# Side-chain requirements of an antibody interface with NapD

The target is NapD from Gammaproteobacteria, a chaperone for periplasmic nitrate reductase. Its binding site combines a glutamate-rich helix, an adjoining loop and nearby strands with part of the C-terminal tail.

Target sequence: MSLPEAHISSLLVQVSPEHLSQTQELILEFKEAEIYGVSEVGKIVVVLETQTEGFISDIIGKISDMPGVLGATMVYHQIDSEPTESAESTNLPPYKKECVSEEQV

Starting antibody Fv: VH: EVQLVESGGGLVQPDGSLRLSCAVSGYTNFEYRVLNWIRQTPGKGLEWVASVQPYDDKYYNPSVKGRITISRDGSKNTFYLQMNSLRAEDTAVYYCAKSRKLRSSNPFDVWGQGTLVTVSS VL: DIQLTQSPSSLSASVGDRVTITCRASKSIRSFFGNYLNWYQQKPGRAPKLLIYAASNLQSGVPSRFSGSGSGTHFTLTISSLQPEDFATYYCQQGRYPPYTFGQGTKVEIK

The two are predicted to dock like this:
Amino acid sequence: MSLPEAHISSLLVQVSPEHLSQTQELILEFKEAEIYGVSEVGKIVVVLETQTEGFISDIIGKISDMPGVLGATMVYHQIDSEPTESAESTNLPPYKKECVSEEQV
Amino acid sequence: EVQLVESGGGLVQPDGSLRLSCAVSGYTNFEYRVLNWIRQTPGKGLEWVASVQPYDDKYYNPSVKGRITISRDGSKNTFYLQMNSLRAEDTAVYYCAKSRKLRSSNPFDVWGQGTLVTVSS
Amino acid sequence: DIQLTQSPSSLSASVGDRVTITCRASKSIRSFFGNYLNWYQQKPGRAPKLLIYAASNLQSGVPSRFSGSGSGTHFTLTISSLQPEDFATYYCQQGRYPPYTFGQGTKVEIK
């Protein structure tokens, strides 16, 4: 029996501005997702915590199919083979409305 | 404002079947929405039964796996719980409840009023 | 499965009392995003009502006399000054690991 894994991913979701509020609501229907940044021009930073890499691709596809979504791209992926309870890793940007950077973490 | 109304409860014999309904108002984009069924036995606590996730991914409590199916019908704004091979321990008040990610927790933030299912012996 | 154990199972209190209820999880329910612990109030014949989400966040419309704290496996719900409408049963609930589970409940009764 292998140890459980945790996959932490960041997505950049581009959405038309008129769908920005609706898309945030729909993303938060996913239990794996949290929103870490939003811009008024239609960029949403989504962080996922999943058990497998396959779930990441599946969720990206589902977000990409949402009304008004122009694209969803994984911009960071980390596998934690010994998941801890702490989210104190600094590999992801802090949560702010406009704080999300396209920089490497 | 999202509102949930359960129906379809009643008296049923062991090994019988019953379909519960959860009528939803105040939603748009029905195919993306999460819904949960939670049951409560008299004098006992609460038990999560099943959920349907965006794009119809489905999760079940192992205690009911194989006997219960959750589904949705977007044309009727309704979620269903199909219950088969019913047993005395399935006697409970059944609630439908909405959840979504709130910060870090997935709470059940809107509940229906419940519908009683009684499995007679 | 994650077991949630509440303490006490019941208590009697007077209006104005400070009430503290604890919830212990058999395994940490903290993730990358934080603590997956929620608190509900239920009155007889009614559905549960969300009070606190993510251990410490007050749900909209819930009076500020309710507060939550804790992390990992130990959590506390506090009512700072008990009011007549607060006599009810309180449940903790974890949303981290399916099957999602509830504590056994704490009944708060008038003394």
């Amino acid at each position: 029996m292998s140890l459980p894994e945790a996959h932490i991913s960041s997505l950049l979701v581009q959405v038309s501005p008129e769908h920005l509020s609706q898309t945030q609501e729909l993303i938060l229907e996913f239990k794996e997702a949290e929103i870490y940044g939003v811009s008024e021009v239609g960029k949403i930073v989504v962080v996922l915590e999943t058990q497998t890499e396959g779930f990441i691709s599946d969720i990206i596809g589902k977000i990409s199919d949402m009304p008004g979504v122009l694209g969803a791209t994984m911009v960071y992926h980390q596998i934690d083979s010994e998941p801890t309870e702490s989210a104190e890793s600094t590999n992801l940007p802090p949560y702010k409305k406009e704080c999300v950077s396209e920089e490497q973490v | 404002e999202v509102q949930l109304v359960e129906s379809g409860g009643g008296l049923v014999q062991p090994d019988g079947s019953l379909r519960l309904s959860c009528a939803v108002s105040g939603y748009t984009n029905f195919e993306y929405r999460v819904l949960n069924w939670i049951r409560q036995t008299p004098g006992k606590g609460l038990e999560w039964v099943a959920s349907v996730q965006p794009y119809d991914d489905k999760y079940y409590n192992p205690s009911v796996k194989g006997r219960i199916t959750i589904s949705r019908d977007g044309s009727k704004n309704t979620f269903y719980l199909q219950m088969n091979s019913l047993r005395a321990e399935d006697t409970a008040v059944y609630y439908c409840a909405k959840s979504r990610k709130l910060r870090s927790s997935n709470p059940f933030d809107v509940w229906g009023q419940g519908t009683l299912v009684t499995v007679s012996s | 499965d994650i077991q949630l154990t509440q303490s006490p199972s019941s208590l009697s209190a007077s209006v104005g009392d400070r009430v503290t209820i604890t919830c212990r999880a058999s395994k940490s329910i903290r993730s990358f995003f934080g603590n997956y612990l929620n608190w509900y109030q239920q009155k007889p014949g009614r559905a549960p009502k969300l009070l606190i989400y993510a251990a410490s966040n007050l749900q909209s419309g819930v009076p500020s006399r309710f507060s939550g704290s804790g992390s990992g496996t130990h959590f506390t719900l506090t009512i700072s000054s008990l009011q007549p409408e607060d006599f009810a049963t309180y449940y903790c609930q974890q949303g981290r690991y399916p099957p999602y589970t509830f504590g056994q409940g704490t009944k708060v009764e008038i003394k």

Binder residues are marked VH or VL, and unmarked residues belong to NapD. Numbering is sequential along each chain and follows no antibody scheme. All structures and outcomes are computational predictions, not measurements. Each variant is made from the running best, and its substitutions are kept only if it improves on that design.

## 1. VH N29->P

VH N29, in CDR-H1, rests against the helix residue L26. With proline here, predicted affinity is lowered. Proline touches Q22 as well as L26, and VH Y27 gains a hydrogen bond to E29, so the contacts do not explain the loss. Proline may constrain the loop unfavorably.

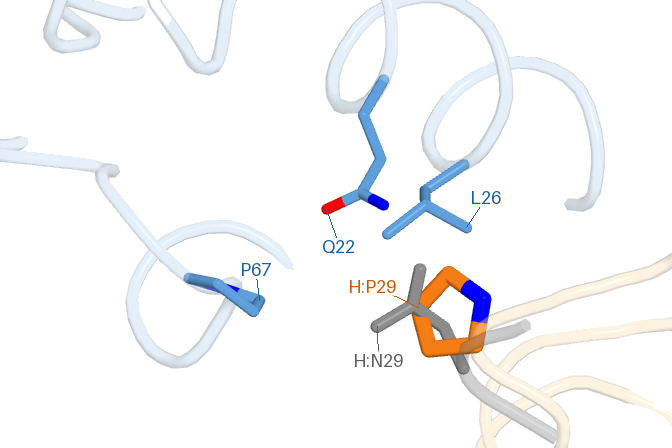
VH N29->P beside Q22, L26 and P67, with the old side chain gray, the new one orange and target residues blue. Only one of the repeated predictions is pictured each time, with dashes for its possible hydrogen bonds; a bond that most other predictions lack is treated as absent in the text.

## 2. VH K101->R and VL F32->A

VH K101, in CDR-H3, contacts L28 and A33 and hydrogen-bonds to the backbone of L28 and K31. VL F32, in CDR-L1, lies among I8, V47, A87 and L92. The variant is predicted to grip NapD far worse. No reliable pose emerges. Lost hydrophobic packing is a plausible cause, although the arginine may contribute.

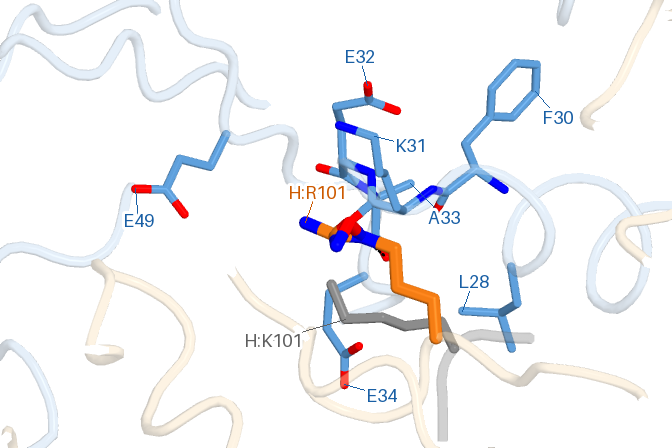
VH K101->R near L28, K31, A33 and E34.

## 3. VH P54->F and VH R103->K

VH P54, in CDR-H2, sits against E29 and F30, while VH R103, in CDR-H3, grazes E34. The computed verdict is an impaired binder. Phenylalanine reaches F30, K62 and M66, lysine still grazes E34, and VH Y55 loses its hydrogen bond to K62. The bulkier ring may displace CDR-H2, but neither substitution is tested alone.

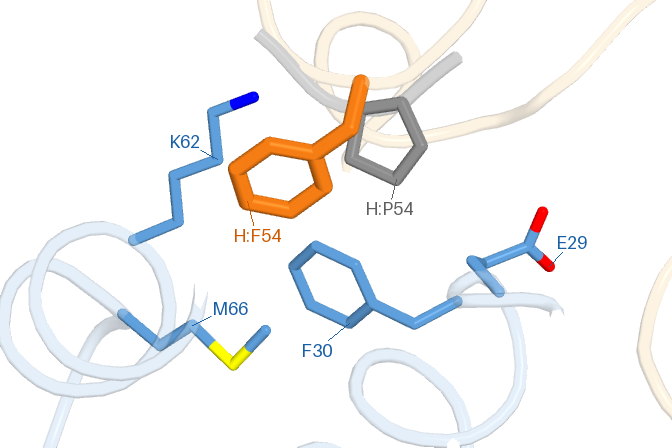
VH P54->F among E29, F30, K62 and M66.

## 4. VH N29->M and VH Y32->A

Both original CDR-H1 residues touch L26, and VH Y32 also covers M66 and P67. Together, the substitutions make modelled binding far worse. The complex cannot be placed with confidence, perhaps because alanine leaves this nonpolar patch uncovered, though the methionine's share is unknown.

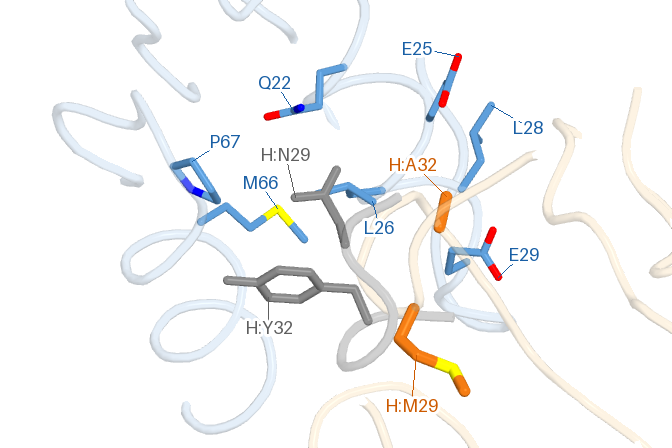
VH N29->M and VH Y32->A, overlaid on the earlier pose, near L26, M66 and P67.

## 5. VL F32->D

Aspartate replaces the ring that contacts I8, V47, A87 and L92. All told, this variant is expected to bind far more weakly, and its pose is uncertain. The single substitution implicates VL F32 directly: a short, charged side chain probably suits neither the hydrophobic patch nor nearby E49.

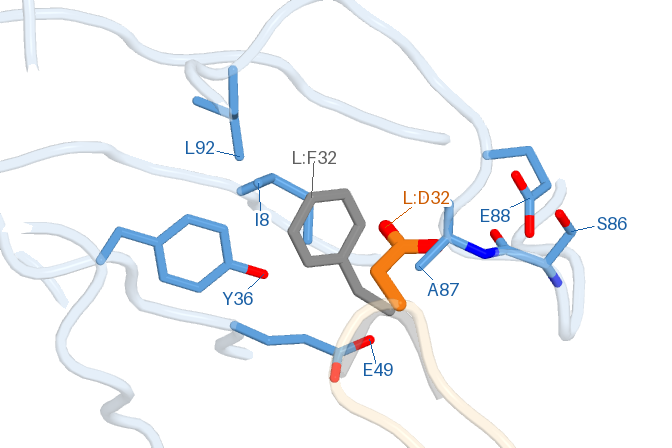
VL F32->D, overlaid on the earlier pose, near I8, E49, A87 and L92.

## 6. VH N29->Y and VH N106->F

VH N29 touches L26, and VH N106, in CDR-H3, touches K31. Predicted affinity is raised, and this variant becomes the running best. Tyrosine hydrogen-bonds to Q22 and spans L26 and P67, phenylalanine lies against E29 and K31, and VL Y36 gains a hydrogen bond to the K31 backbone. Both rings probably bury more surface, although the credit cannot be divided.

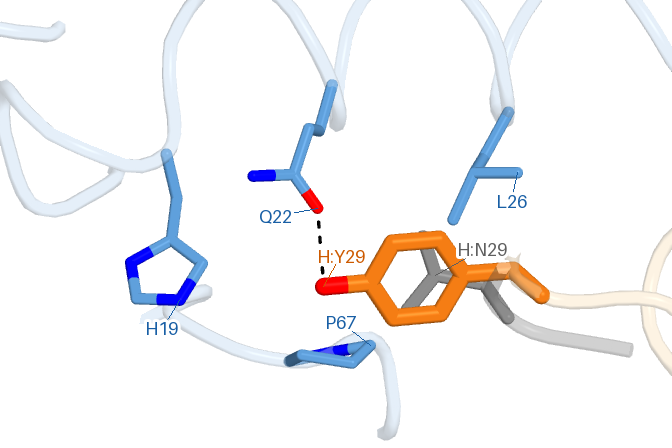
VH N29->Y beside H19, Q22, L26 and P67.

## 7. VH Y29->I and VH K101->F

VH Y29 engages Q22, L26 and P67, while VH K101 hydrogen-bonds to the backbone of L28, K31 and A33. With both replaced, the modelled grip is far worse. No dependable pose results. Isoleucine has less reach than tyrosine, and a phenyl ring cannot donate lysine's hydrogen bonds; either could matter.

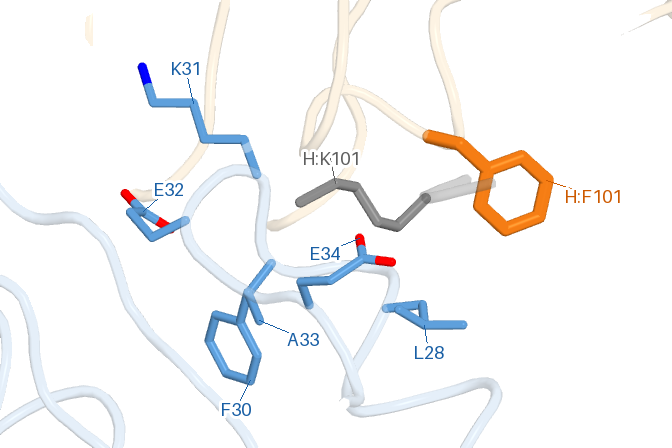
VH K101->F near L28, K31 and A33.

## 8. VH K101->F and VL F33->A

VH K101 holds the backbone around K31, and VL F33, in CDR-L1, covers E32 to E34, Y36 and V47 to E49. The prediction is a severely impaired binder. Its placement is unresolved, but losing both a polar anchor and broad aromatic packing could account for the decline.

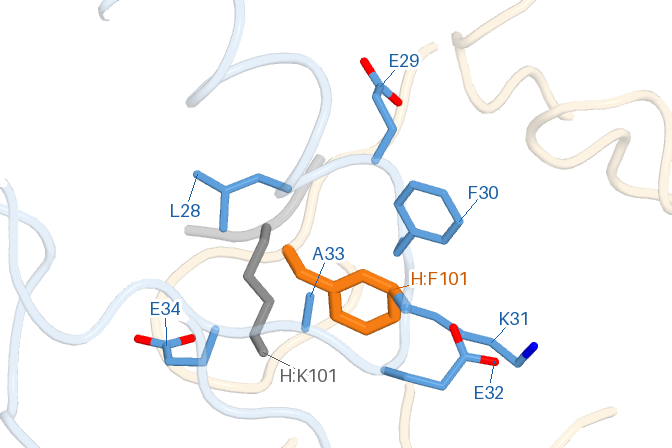
VH K101->F alongside the target segment from L28 to E34.

## 9. VH F106->W and VL Y36->L

VH F106 contacts E29 and K31, while VL Y36, in CDR-L1, rests on K31 and hydrogen-bonds to its backbone. These substitutions make computed binding far worse. Tryptophan retains the same partners, whereas leucine makes no lasting contact. This points toward the lost tyrosine, without excluding crowding by tryptophan.

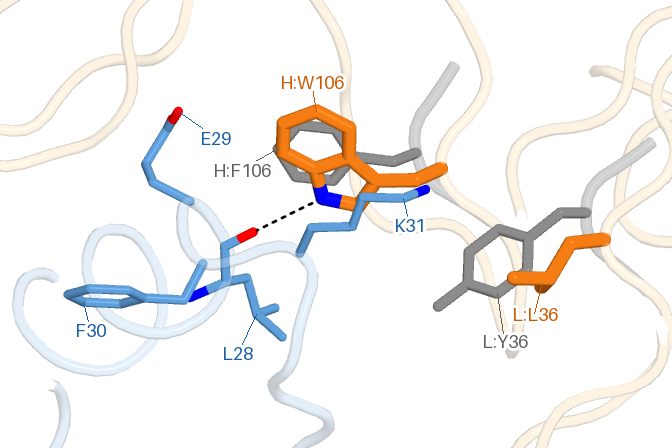
VH F106->W and VL Y36->L around E29, F30 and K31.

## 10. VH R33->K and VL R30->Y

VH R33, in CDR-H1, forms salt bridges with E25 and E29; VL R30, in CDR-L1, has no stable partner in the running best. Overall, the variant is predicted to bind more weakly. Tyrosine reaches T84 and E85, while lysine pairs only with E29. Arginine's broader charged group may be needed to span the glutamates, though its role is not isolated here.

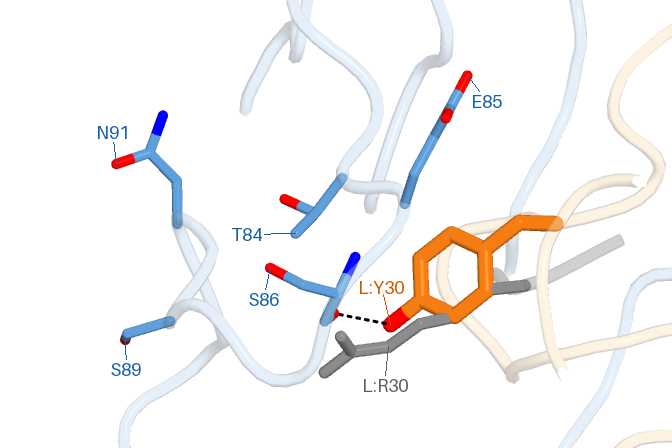
VL R30->Y near T84, E85 and S86.

## 11. VH R33->H

Histidine replaces the arginine that bridges E25 and E29. Relative to the running best, predicted affinity is sharply lowered, and no trustworthy pose is found. Shorter and mostly uncharged, histidine is unlikely to sustain those salt bridges.

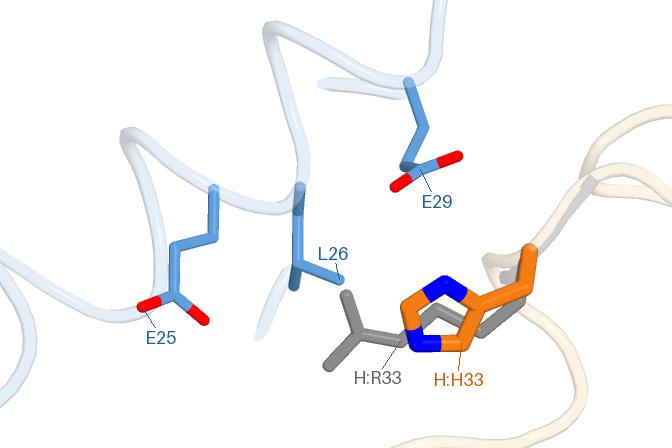
VH R33->H beside E25, L26 and E29.

## 12. VH Y55->F

VH Y55, in CDR-H2, leans on K62 and hydrogen-bonds to its backbone. With phenylalanine, the binder is expected to grip better and becomes the running best. The ring contacts K62 and D65 without that bond, suggesting that the hydroxyl does not repay the cost of shedding its water.

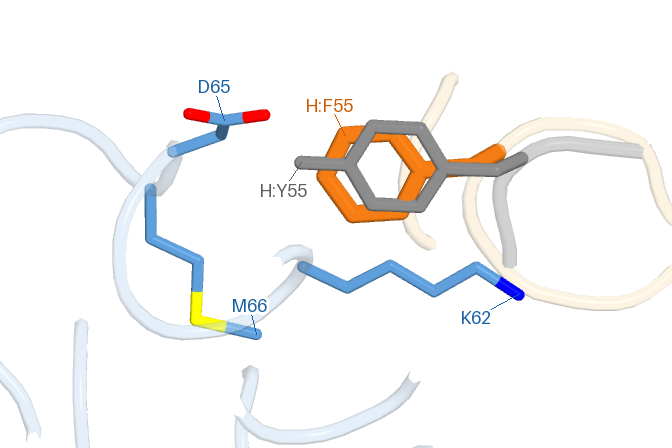
VH Y55->F beside K62, D65 and M66.

## 13. VL R96->Y

VL R96, in CDR-L3, pairs with E49 and hydrogen-bonds through its backbone to K31, whose positive charge lies close by. The computed verdict is a roughly equivalent binder, so arginine stays. Tyrosine retains only the backbone bond; relief from repulsion may offset the lost salt bridge.

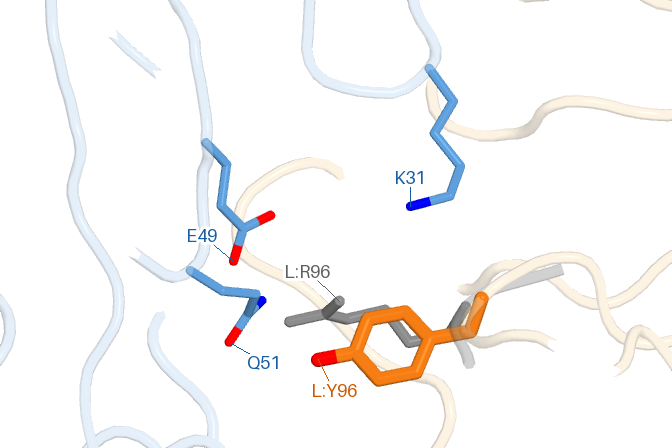
VL R96->Y near K31, E49 and Q51.

## 14. VH S99->A and VH R103->N

In CDR-H3, VH S99 brushes E29 and VH R103 brushes E34. The substitutions make predicted binding worse. Alanine has no consistent contact, and asparagine only skims E34 and K97. Such marginal contacts explain little, although removing positive charge near E34 may be costly.

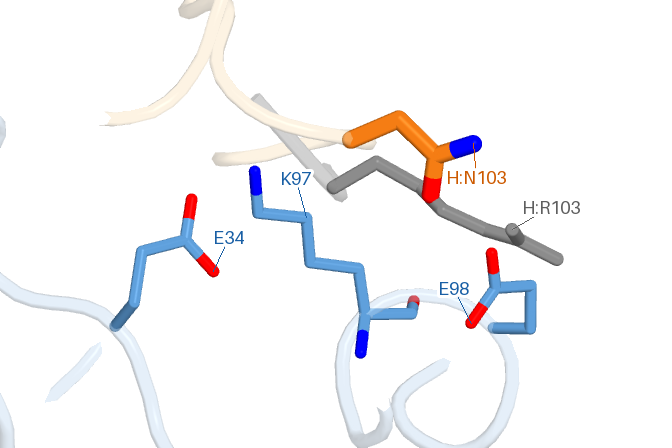
VH R103->N near E34, K97 and E98.

## 15. VH R100->K and VH S104->G

Also in CDR-H3, VH R100 lightly touches L28 and E29, and VH S104 just reaches E34. All told, the variant is predicted to bind more strongly and becomes the running best. Lysine has no stable contact, but the glycine backbone hydrogen-bonds to E34. VH R103 now meets Y95, while VH K101 loses its backbone bond to L28. The pair may let the loop settle more favorably.

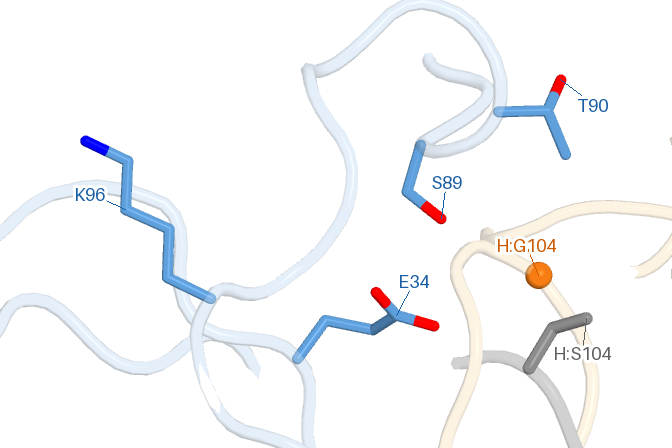
VH S104->G near E34, S89, T90 and K96.

## 16. VH K101->I and VH L102->Y

VH K101 now forms a salt bridge with E34 and hydrogen-bonds to the K31 and A33 backbone; neighboring VH L102 grazes E34 and Y95. Computed affinity is greatly lowered. The pose shifts, with isoleucine against E25 and L28, tyrosine scarcely reaching L28, and VH G104 no longer bonded to E34. Lysine's polar contacts probably position the loop, although tyrosine may also disturb it.

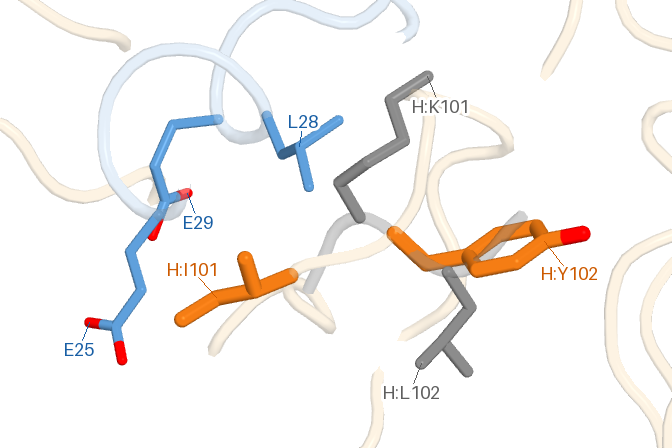
VH K101->I and VH L102->Y near E25, L28 and E29, with the old binder overlaid on the new pose.

## 17. VH Y59->R and VL R96->Y

VH Y59, in CDR-H2, has no persistent contact, while VL R96 engages K31 and E49. The predicted grip is about the same, and neither substitution is kept. The new arginine finds no steady partner. Tyrosine preserves the backbone bond to K31 and both touches and hydrogen-bonds to E49, plausibly standing in for the salt bridge.

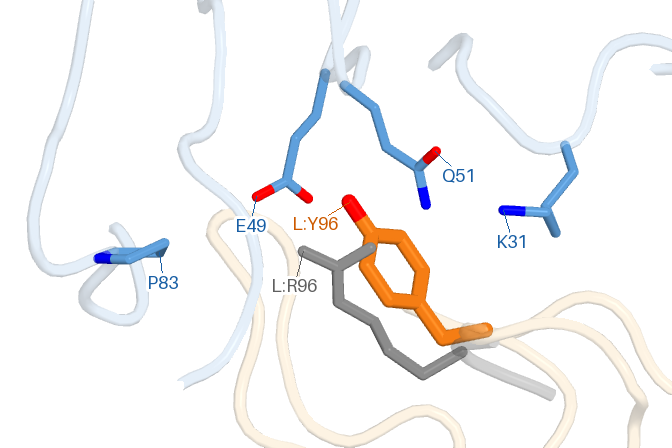
VL R96->Y among K31, E49, Q51 and P83.

## The resulting design

The overall best carries VH N29->Y, VH Y55->F, VH R100->K, VH S104->G and VH N106->F, with VL unchanged. Its interface is confidently modelled, and its predicted binding is far better than that of the starting design.

Final sequence: VH: EVQLVESGGGLVQPDGSLRLSCAVSGYTYFEYRVLNWIRQTPGKGLEWVASVQPFDDKYYNPSVKGRITISRDGSKNTFYLQMNSLRAEDTAVYYCAKSKKLRGSFPFDVWGQGTLVTVSS VL: DIQLTQSPSSLSASVGDRVTITCRASKSIRSFFGNYLNWYQQKPGRAPKLLIYAASNLQSGVPSRFSGSGSGTHFTLTISSLQPEDFATYYCQQGRYPPYTFGQGTKVEIK

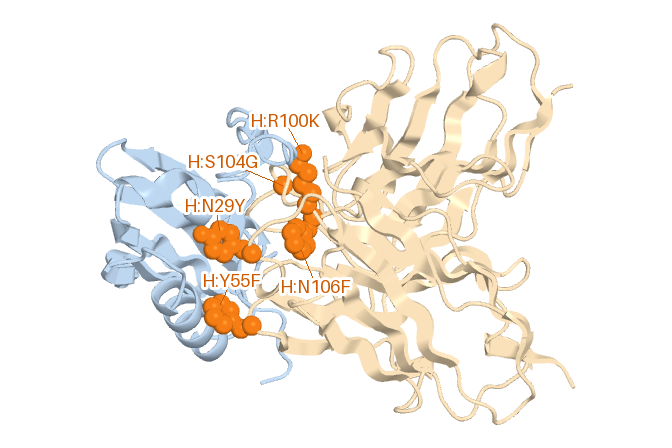
The final complex, with NapD pale blue, the binder pale orange and side chains that differ from the start as orange spheres.

## What NapD asks of a binder

The predictions favor aromatic cover across the site: VL F32 and VL F33 on the strands around V47, VH Y29 and VH Y32 over L26 and P67, VH F106 and VL Y36 against K31, and phenylalanine over tyrosine at VH 55, beside K62. Of these, only VL F32 and VH F55 are supported by single substitutions.

They also favor long, positive side chains facing acidic groups and exposed backbone. VH R33 spans E25 and E29, while VH K101 and VH R103 both pair with E34 in the final model, aided by a backbone bond from VH G104. Every variant replacing VH K101 fares far worse, though always with a second substitution. VL 96 is more permissive, accepting arginine or tyrosine.

The models argue against shrinking the interface aromatics, placing an acid at VL 32, introducing proline at VH 29, or exchanging the basic anchors for neutral side chains.